# Mutations at the interface of a minibinder with shikimate kinase

A phenylalanine set among glutamates is the most distinctive residue of this site on shikimate kinase from Bacteroidota. The binder is a 63-residue helical miniprotein. All structures and mutational effects come from computation, not from experiment.

Target sequence: MRIYVLGYMGSGKTTQGQKLAKKLGLDFYDLDALIEDAAGMKVAEIFAEKGEQHFRELEADVLRGTVLFPDAVIACGGGTPCYYNNMQWMNNRGATVWFHLPPEIIAGRIKKKKAKRPLIAHLPDEEILPFIREKLQERSYFYGKAQFHFDLSEMSVKEIAAGLCEAIPQLR

Starting binder sequence: MEEQLERLREIAEQGKFDSEALEIYRELVDRGFTLEDFARRFSGRAREVMTHAAEFLEEYEDN

Structure prediction before any mutation:
């Protein structure tokens, strides 16, 4: 059983996805790491040397290669669902799980590292939440198409794993 | 520092963000430069290129 984990930056999708994989007895993969392995380059260097269009094409190809991992949790990049019909492709080939957080919590986490985040470092603290709300709204069209939605402010990974096991016969 | 900013501006003005630009960008950000600092110092095509690169790189660097 493949489970694709989605979430906006600051949602903790990679950390919580690793915990989910452990609870379900599945392997864990980070799609960005798989992309880097395929390219022999870090994501930032792919962008700098090949451009974003090349990165998104490689991302879509590597994503489709995950059919070779029949029993895994795969954490996707925050932009992965938004390109090349990737969201529909994932829905047709595995379970999709949106790790949802209220924008207030995401903003609080991002604010702790504000100085290291060039996009928001110049923003007054009161403007960070509106910025996050706007970006999340743009992405939620795609994330909302996930088969399963779990609010990480309300549910533990143990509870999420139990819910998935109940809903997905292959996990039982 | 002004030499690095000028070199980065020259690369970005060509519509590019290559490995040299990435190295300069990372050094400047590590020293405290922000998107607003780049936007204040760059205009036109260079500003557009830098904004796009910063948006992409920040998405990646969230872990």

Each design is made from, and compared with, the best one so far, called the working design. Mutated residues always belong to the binder.

## The binder's tail and helices

The starting binder cannot be placed reliably on the target, so its contacts are unknown. The first design changes asparagine 63 to alanine at the C terminus. The mutation is predicted to be tolerated, with no gain and no clearer placement, and is not kept.

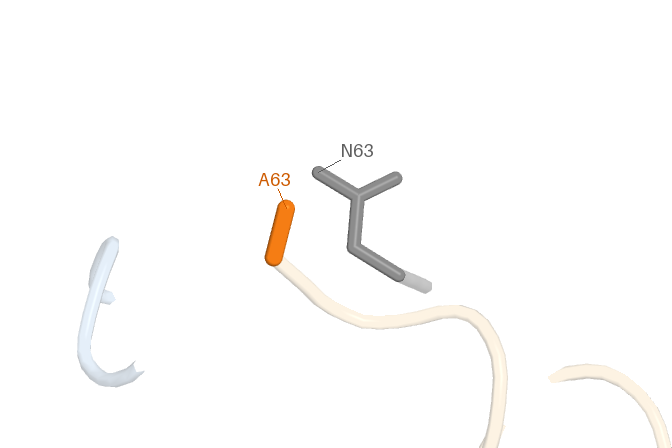
Asparagine 63 to alanine, with the old side chain gray and the new one orange; target residues, blue in other close-ups, are too distant to appear. Each close-up shows one of several predicted models, with close polar atoms joined by dashes; the text follows the consensus of the predictions, so the two can differ.

In helix 4, the next design changes phenylalanine 56 to tryptophan. The calculation disfavors it. The binder's position remains uncertain, so no contact explains the cost of the larger ring.

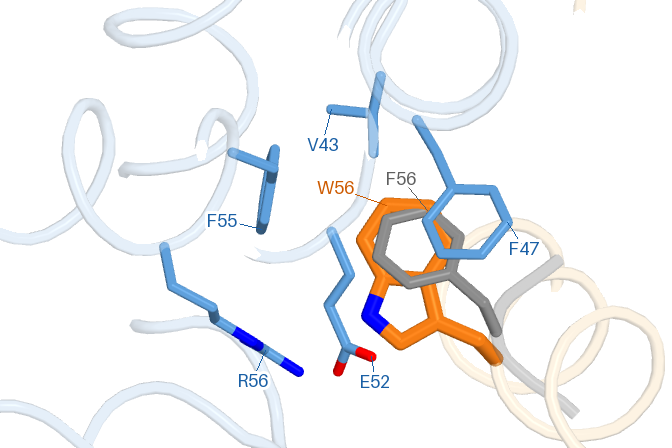
Phenylalanine 56 to tryptophan, with target Val43, Phe47, Glu52, Phe55 and Arg56.

Two mutations in helix 2, leucine 22 to tryptophan and tyrosine 25 to tryptophan, come together. The pair is computed to be unfavorable. No defined interface emerges, and their effects cannot be separated.

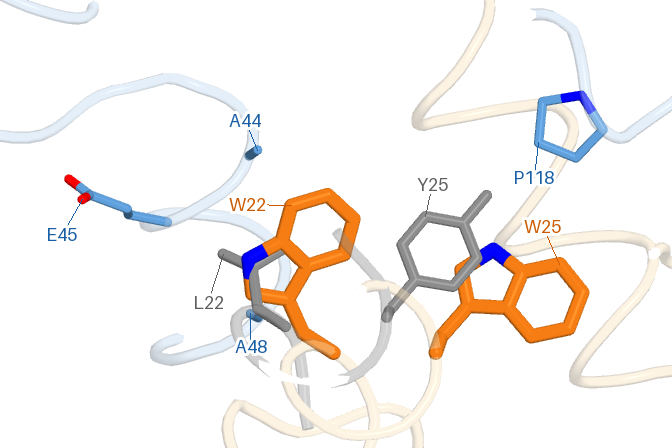
Leucine 22 and tyrosine 25 to tryptophan, with target Ala44, Glu45, Ala48 and Pro118.

Changing only leucine 22 to tyrosine is predicted to be damaging. Placement is still unresolved, although both results at this position suggest that leucine suits it better than a large aromatic ring.

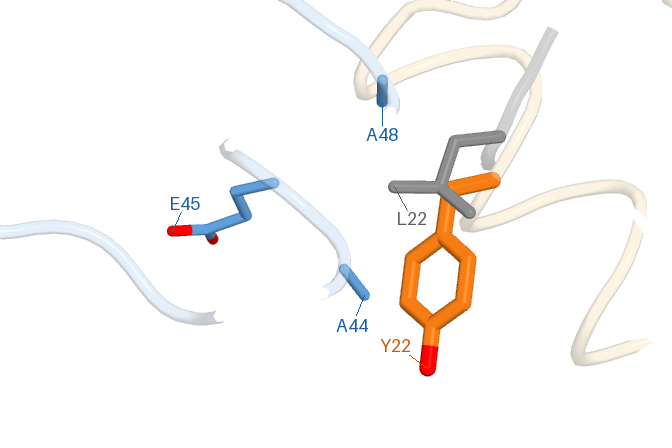
Leucine 22 to tyrosine, with target Ala44, Glu45 and Ala48.

Another design combines two loop mutations, phenylalanine 17 to leucine and asparagine 63 to tyrosine. It is disfavored by the calculation, with no dependable contacts to implicate either mutation.

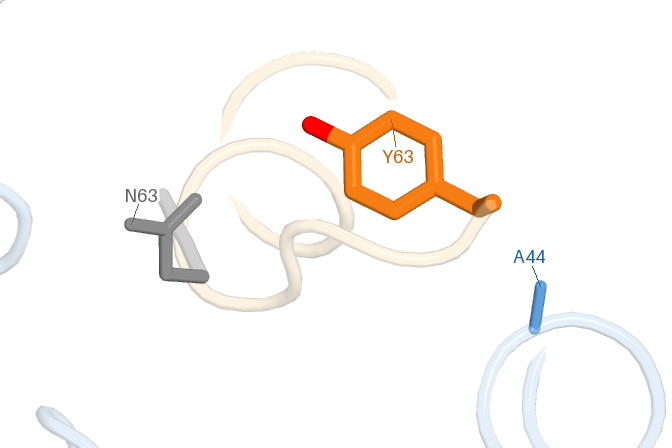
Asparagine 63 to tyrosine near target Ala44, with the old binder laid onto the new pose.

Serine 19 to leucine in helix 2 is paired with glutamate 58 to valine in helix 4. The combination is predicted to be strongly advantageous and becomes the working design. The binder now takes a defined position, with Leu19 against target Glu45 and Glu49, and Val58 among target Met9, Leu119 and Ile120. Replacing a carboxylate with a nonpolar group plausibly suits that hydrophobic patch, but neither mutation is tested alone.

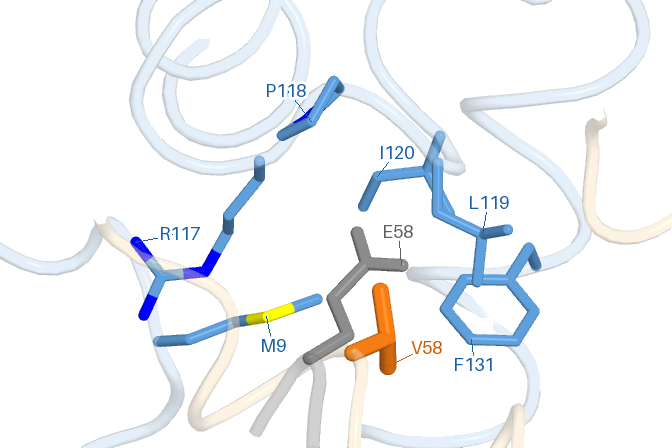
Glutamate 58 to valine, with target Met9, Arg117, Pro118, Leu119, Ile120 and Phe131.

## Around target Phe47 and Arg139

Binder His52, in helix 4, rests on target Phe47 and hydrogen-bonds to target Glu52. Mutating histidine 52 to arginine is computed to be unfavorable. Arginine forms a salt bridge with Glu52 but leaves Phe47, and binder Glu61 loses its hydrogen bond to the backbone of target Leu119. The charge pair apparently does not repay these losses.

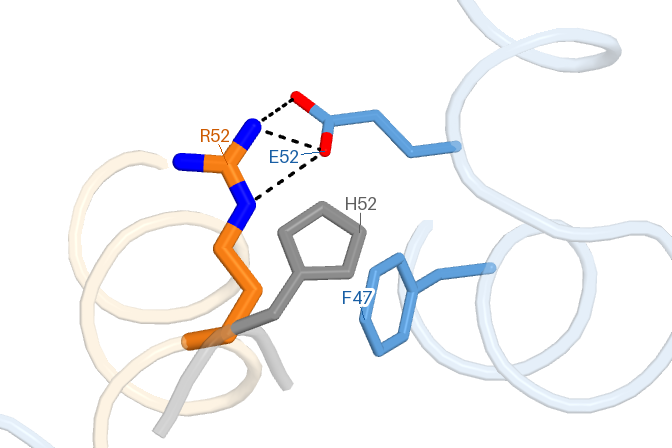
Histidine 52 to arginine, with target Phe47 and Glu52.

Further along helix 4, Glu59 touches target Met9, makes a backbone hydrogen bond with Arg117 and forms a salt bridge with Arg139. Changing glutamate 59 to phenylalanine is strongly disfavored by the calculation. The ring lies against target Tyr8 and Arg139 but cannot supply the salt bridge. Binder Tyr60 gains a hydrogen bond to target Arg56, while binder Leu57 parts from target Phe47, and binder Glu61 from Arg117 and Pro118. The missing charge and disturbed packing probably both contribute.

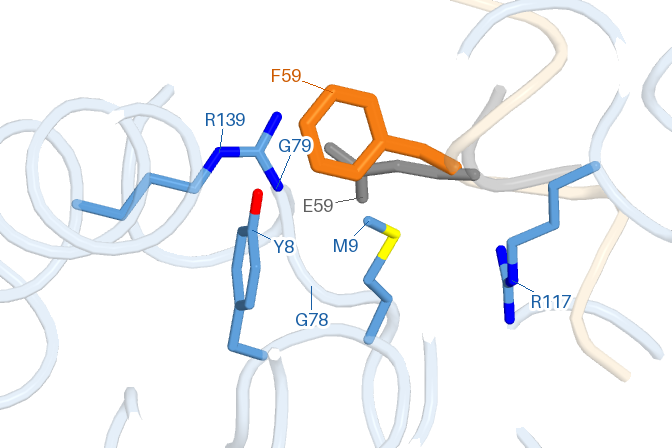
Glutamate 59 to phenylalanine, with target Tyr8, Met9, Arg117 and Arg139.

The next design changes leucine 57 to phenylalanine, where helix 4 meets target Ala44 and Phe47. It is predicted to be severely damaging. The ring keeps both partners and reaches target Leu119, but the binder shifts. Despite new contacts with target Phe131 and Arg56, binder Leu35 and Val58 lose Leu119, and binder Glu59 loses Met9. The ring seems too bulky for the original fit.

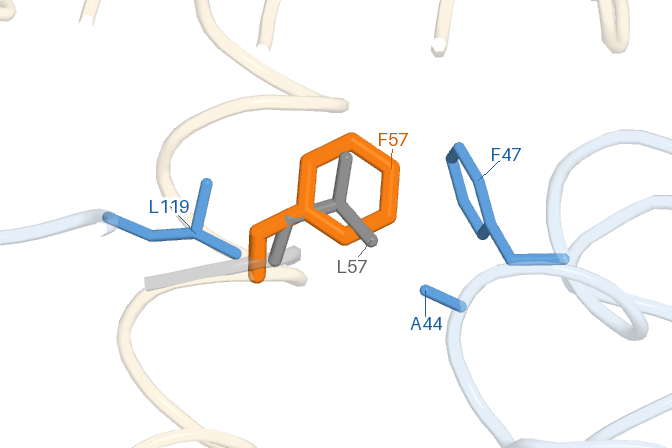
Leucine 57 to phenylalanine, with target Ala44, Phe47 and Leu119.

From a binder loop, Phe17 lies against target Phe47 and Ala48. Mutating phenylalanine 17 to tyrosine is computed to be highly unfavorable. The binder can no longer be placed with confidence, perhaps because this nonpolar surface offers the added hydroxyl no partner.

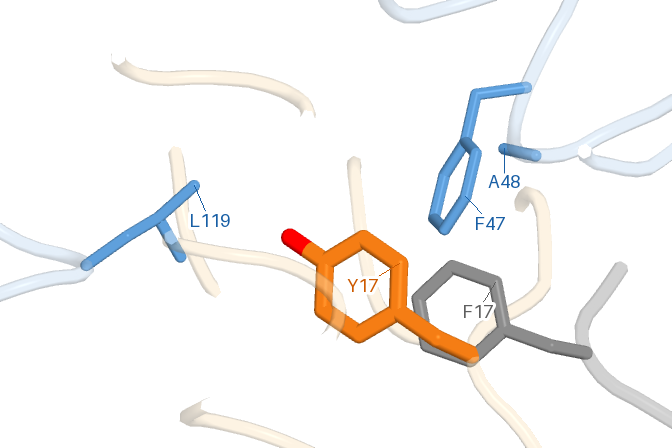
Phenylalanine 17 to tyrosine, with target Phe47, Ala48 and Leu119.

## Target Leu119 and the surrounding surface

Binder Tyr25, in helix 2, only grazes target Leu119. Changing tyrosine 25 to phenylalanine is strongly favored by the calculation, and the mutation joins the working design. The ring now settles against Leu119, and binder Leu35 gains a backbone-to-backbone hydrogen bond with the same residue. Removing the hydroxyl likely lets the binder close around this hydrophobic side chain.

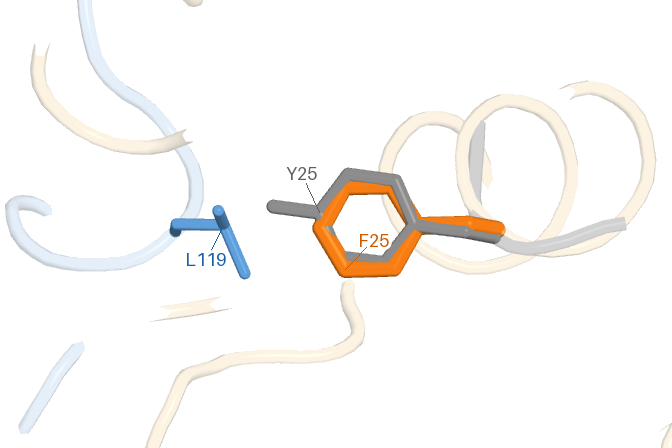
Tyrosine 25 to phenylalanine, with target Leu119.

In this working design, binder Glu59 still pairs with target Arg139. Mutating glutamate 59 to glycine is predicted to be very damaging, and the binder's placement becomes uncertain. Glycine may destabilize the helix, but it shares with phenylalanine the loss of the carboxylate, which suggests that the salt bridge matters.

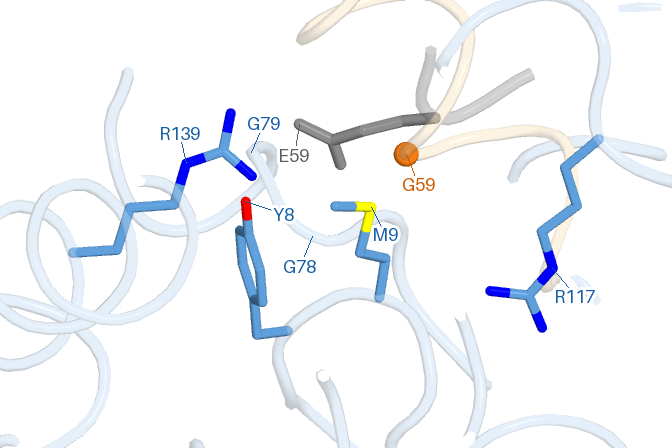
Glutamate 59 to glycine, with target Tyr8, Met9, Arg117 and Arg139.

Phenylalanine 33 to histidine and glutamate 61 to leucine alter two loop positions. Phe33 brushes target Pro118 and Leu119, while Glu61 lies along Arg117, Pro118 and Leu119 and hydrogen-bonds to the Leu119 backbone. The calculation strongly disfavors the pair. His33 makes only marginal contact with target His122, as does Leu61 with Leu119. Binder Leu35 loses its hydrogen bond to Leu119, binder Phe38 its packing there, and binder Arg26 its salt bridge to target Glu45. Leucine's side chain cannot hydrogen-bond, which may loosen this region, but either mutation could be responsible.

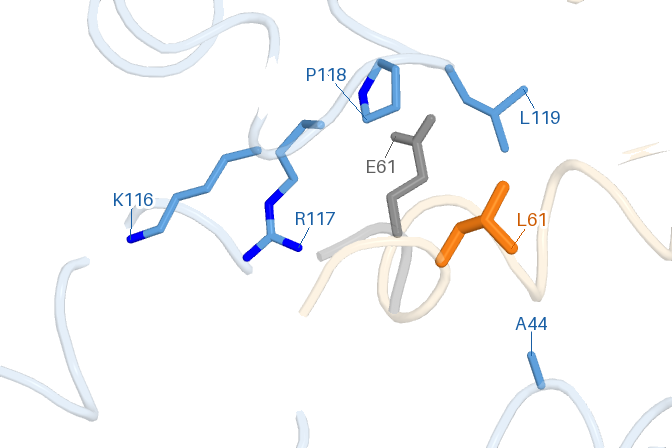
Glutamate 61 to leucine, with target Ala44, Lys116, Arg117, Pro118 and Leu119.

Another design joins aspartate 18 to methionine with tyrosine 60 to methionine. Asp18, in a loop, just reaches target Ala48, whereas Tyr60, in helix 4, sits against target Asp32, Val43 and Phe55. The result is computed to be highly unfavorable, and no reliable placement remains. Loss of the ring's packing is a plausible cause, though it is not isolated.

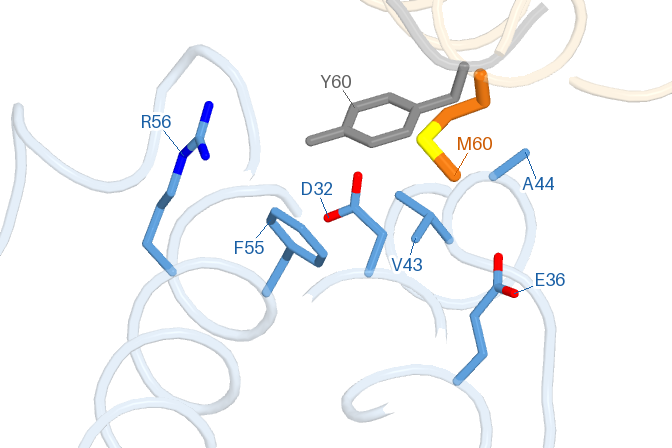
Tyrosine 60 to methionine, with the variant laid onto the earlier design's pose near target Asp32, Val43 and Phe55.

A single mutation, phenylalanine 33 to aspartate, replaces the loop residue that skims target Pro118 and Leu119. It is predicted to be severely damaging. Aspartate makes the same faint contacts, so these do not explain the result; the ring may instead support the binder's own fold.

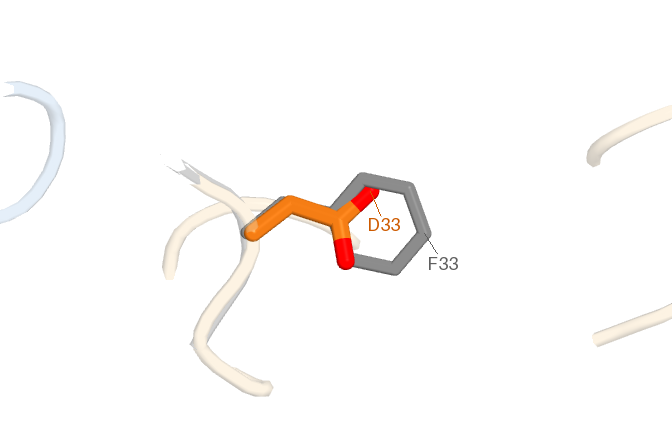
Phenylalanine 33 to aspartate, with no target residue near enough to be drawn.

## The target's acidic patches

Binder Leu19, in helix 2, contacts target Glu45, Ala48 and Glu49. Changing leucine 19 to arginine is predicted to be tolerated but brings no gain, so leucine stays. Arginine trades the packing for a salt bridge with Glu49, apparently an even exchange.

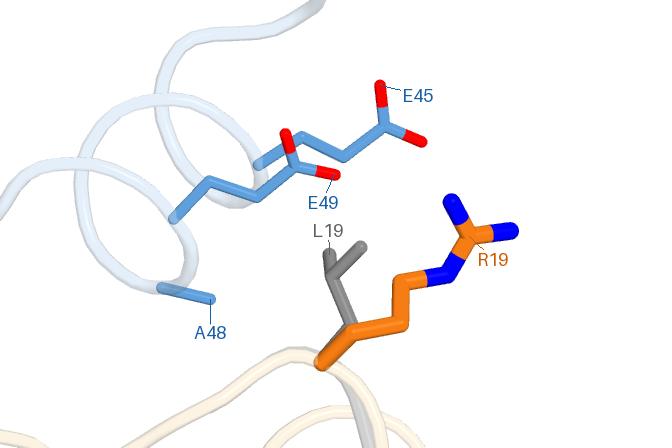
Leucine 19 to arginine, with target Glu45, Ala48 and Glu49.

At the binder's C terminus, Asn63 has no consistent target partner. Mutating asparagine 63 to arginine is computed to be favorable and is carried forward. Arginine forms salt bridges with target Asp30 and Glu36 and lies against Asp32, while binder Leu35 gains contact with target Ile120. A long, positive side chain probably reaches an acidic cluster that asparagine and alanine cannot use.

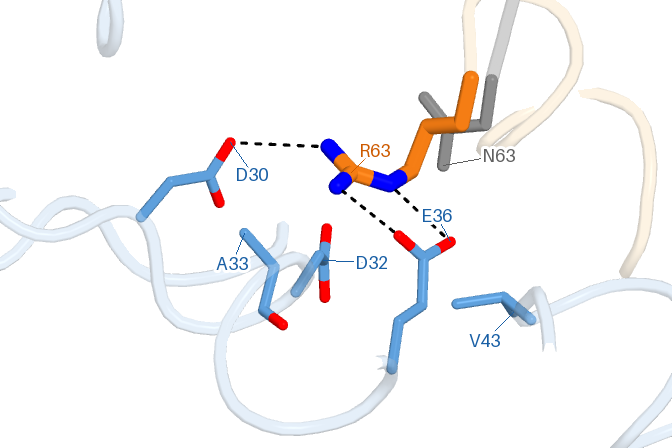
Asparagine 63 to arginine, with target Asp30, Asp32, Ala33, Glu36 and Val43.

Leucine 19 to phenylalanine and arginine 63 to threonine together replace the residues facing target Glu45, Ala48 and Glu49 and target Asp30, Asp32 and Glu36, respectively. The calculation disfavors this design. Phe19 keeps both glutamates but loses Ala48, and Thr63 finds no lasting contact. The lost salt bridges are a likely cause, although the ring may also contribute.

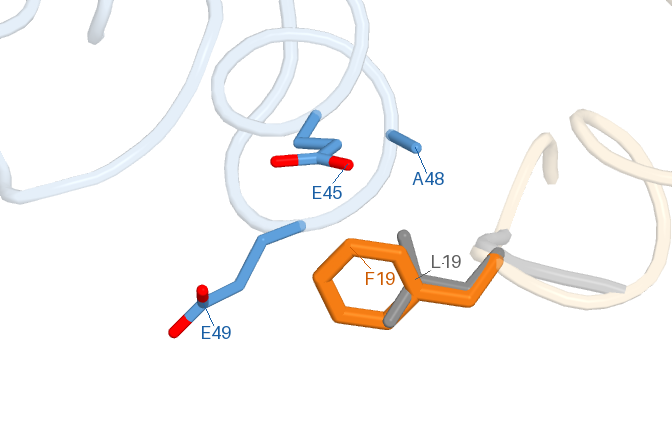
Leucine 19 to phenylalanine, with target Glu45, Ala48 and Glu49.

## The whole interface

The best design carries serine 19 to leucine, tyrosine 25 to phenylalanine, glutamate 58 to valine and asparagine 63 to arginine. The calculation strongly favors it over the start and models its interface with confidence.

Final binder sequence: MEEQLERLREIAEQGKFDLEALEIFRELVDRGFTLEDFARRFSGRAREVMTHAAEFLVEYEDR

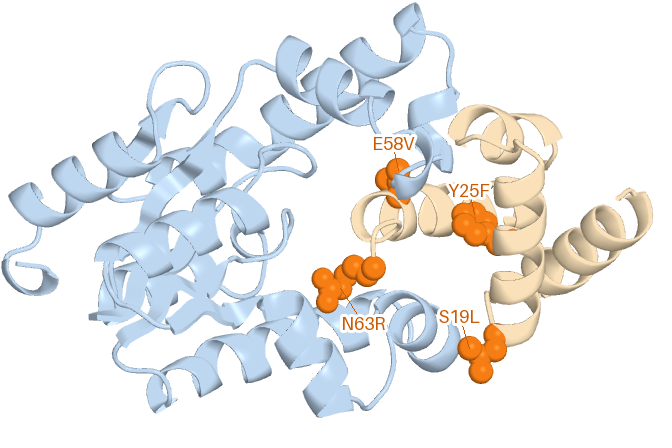
The final complex, with the target pale blue, the binder pale orange and side chains that differ from the start as orange spheres.

The predictions favor a binder that surrounds target Leu119 with nonpolar side chains (Phe25, Leu35, Phe38 and Val58) and hydrogen-bonds to its backbone through Glu61 and the main chain of Leu35. Target Phe47 is covered by binder Phe17, His52, Phe56 and Leu57, with binder Leu22 and the aromatic Tyr60 on neighboring surfaces. The favored charges are complementary: an acid at binder position 59 for target Arg139, and arginine at 63 for target Asp30 and Glu36. Binder position 19 accepts leucine or arginine.

On the binder, the predictions argue against ring hydroxyls at 17 and 25, larger side chains at 22, 56 and 57, arginine at 52, aspartate in place of Phe33, and removal of the carboxylate at 59.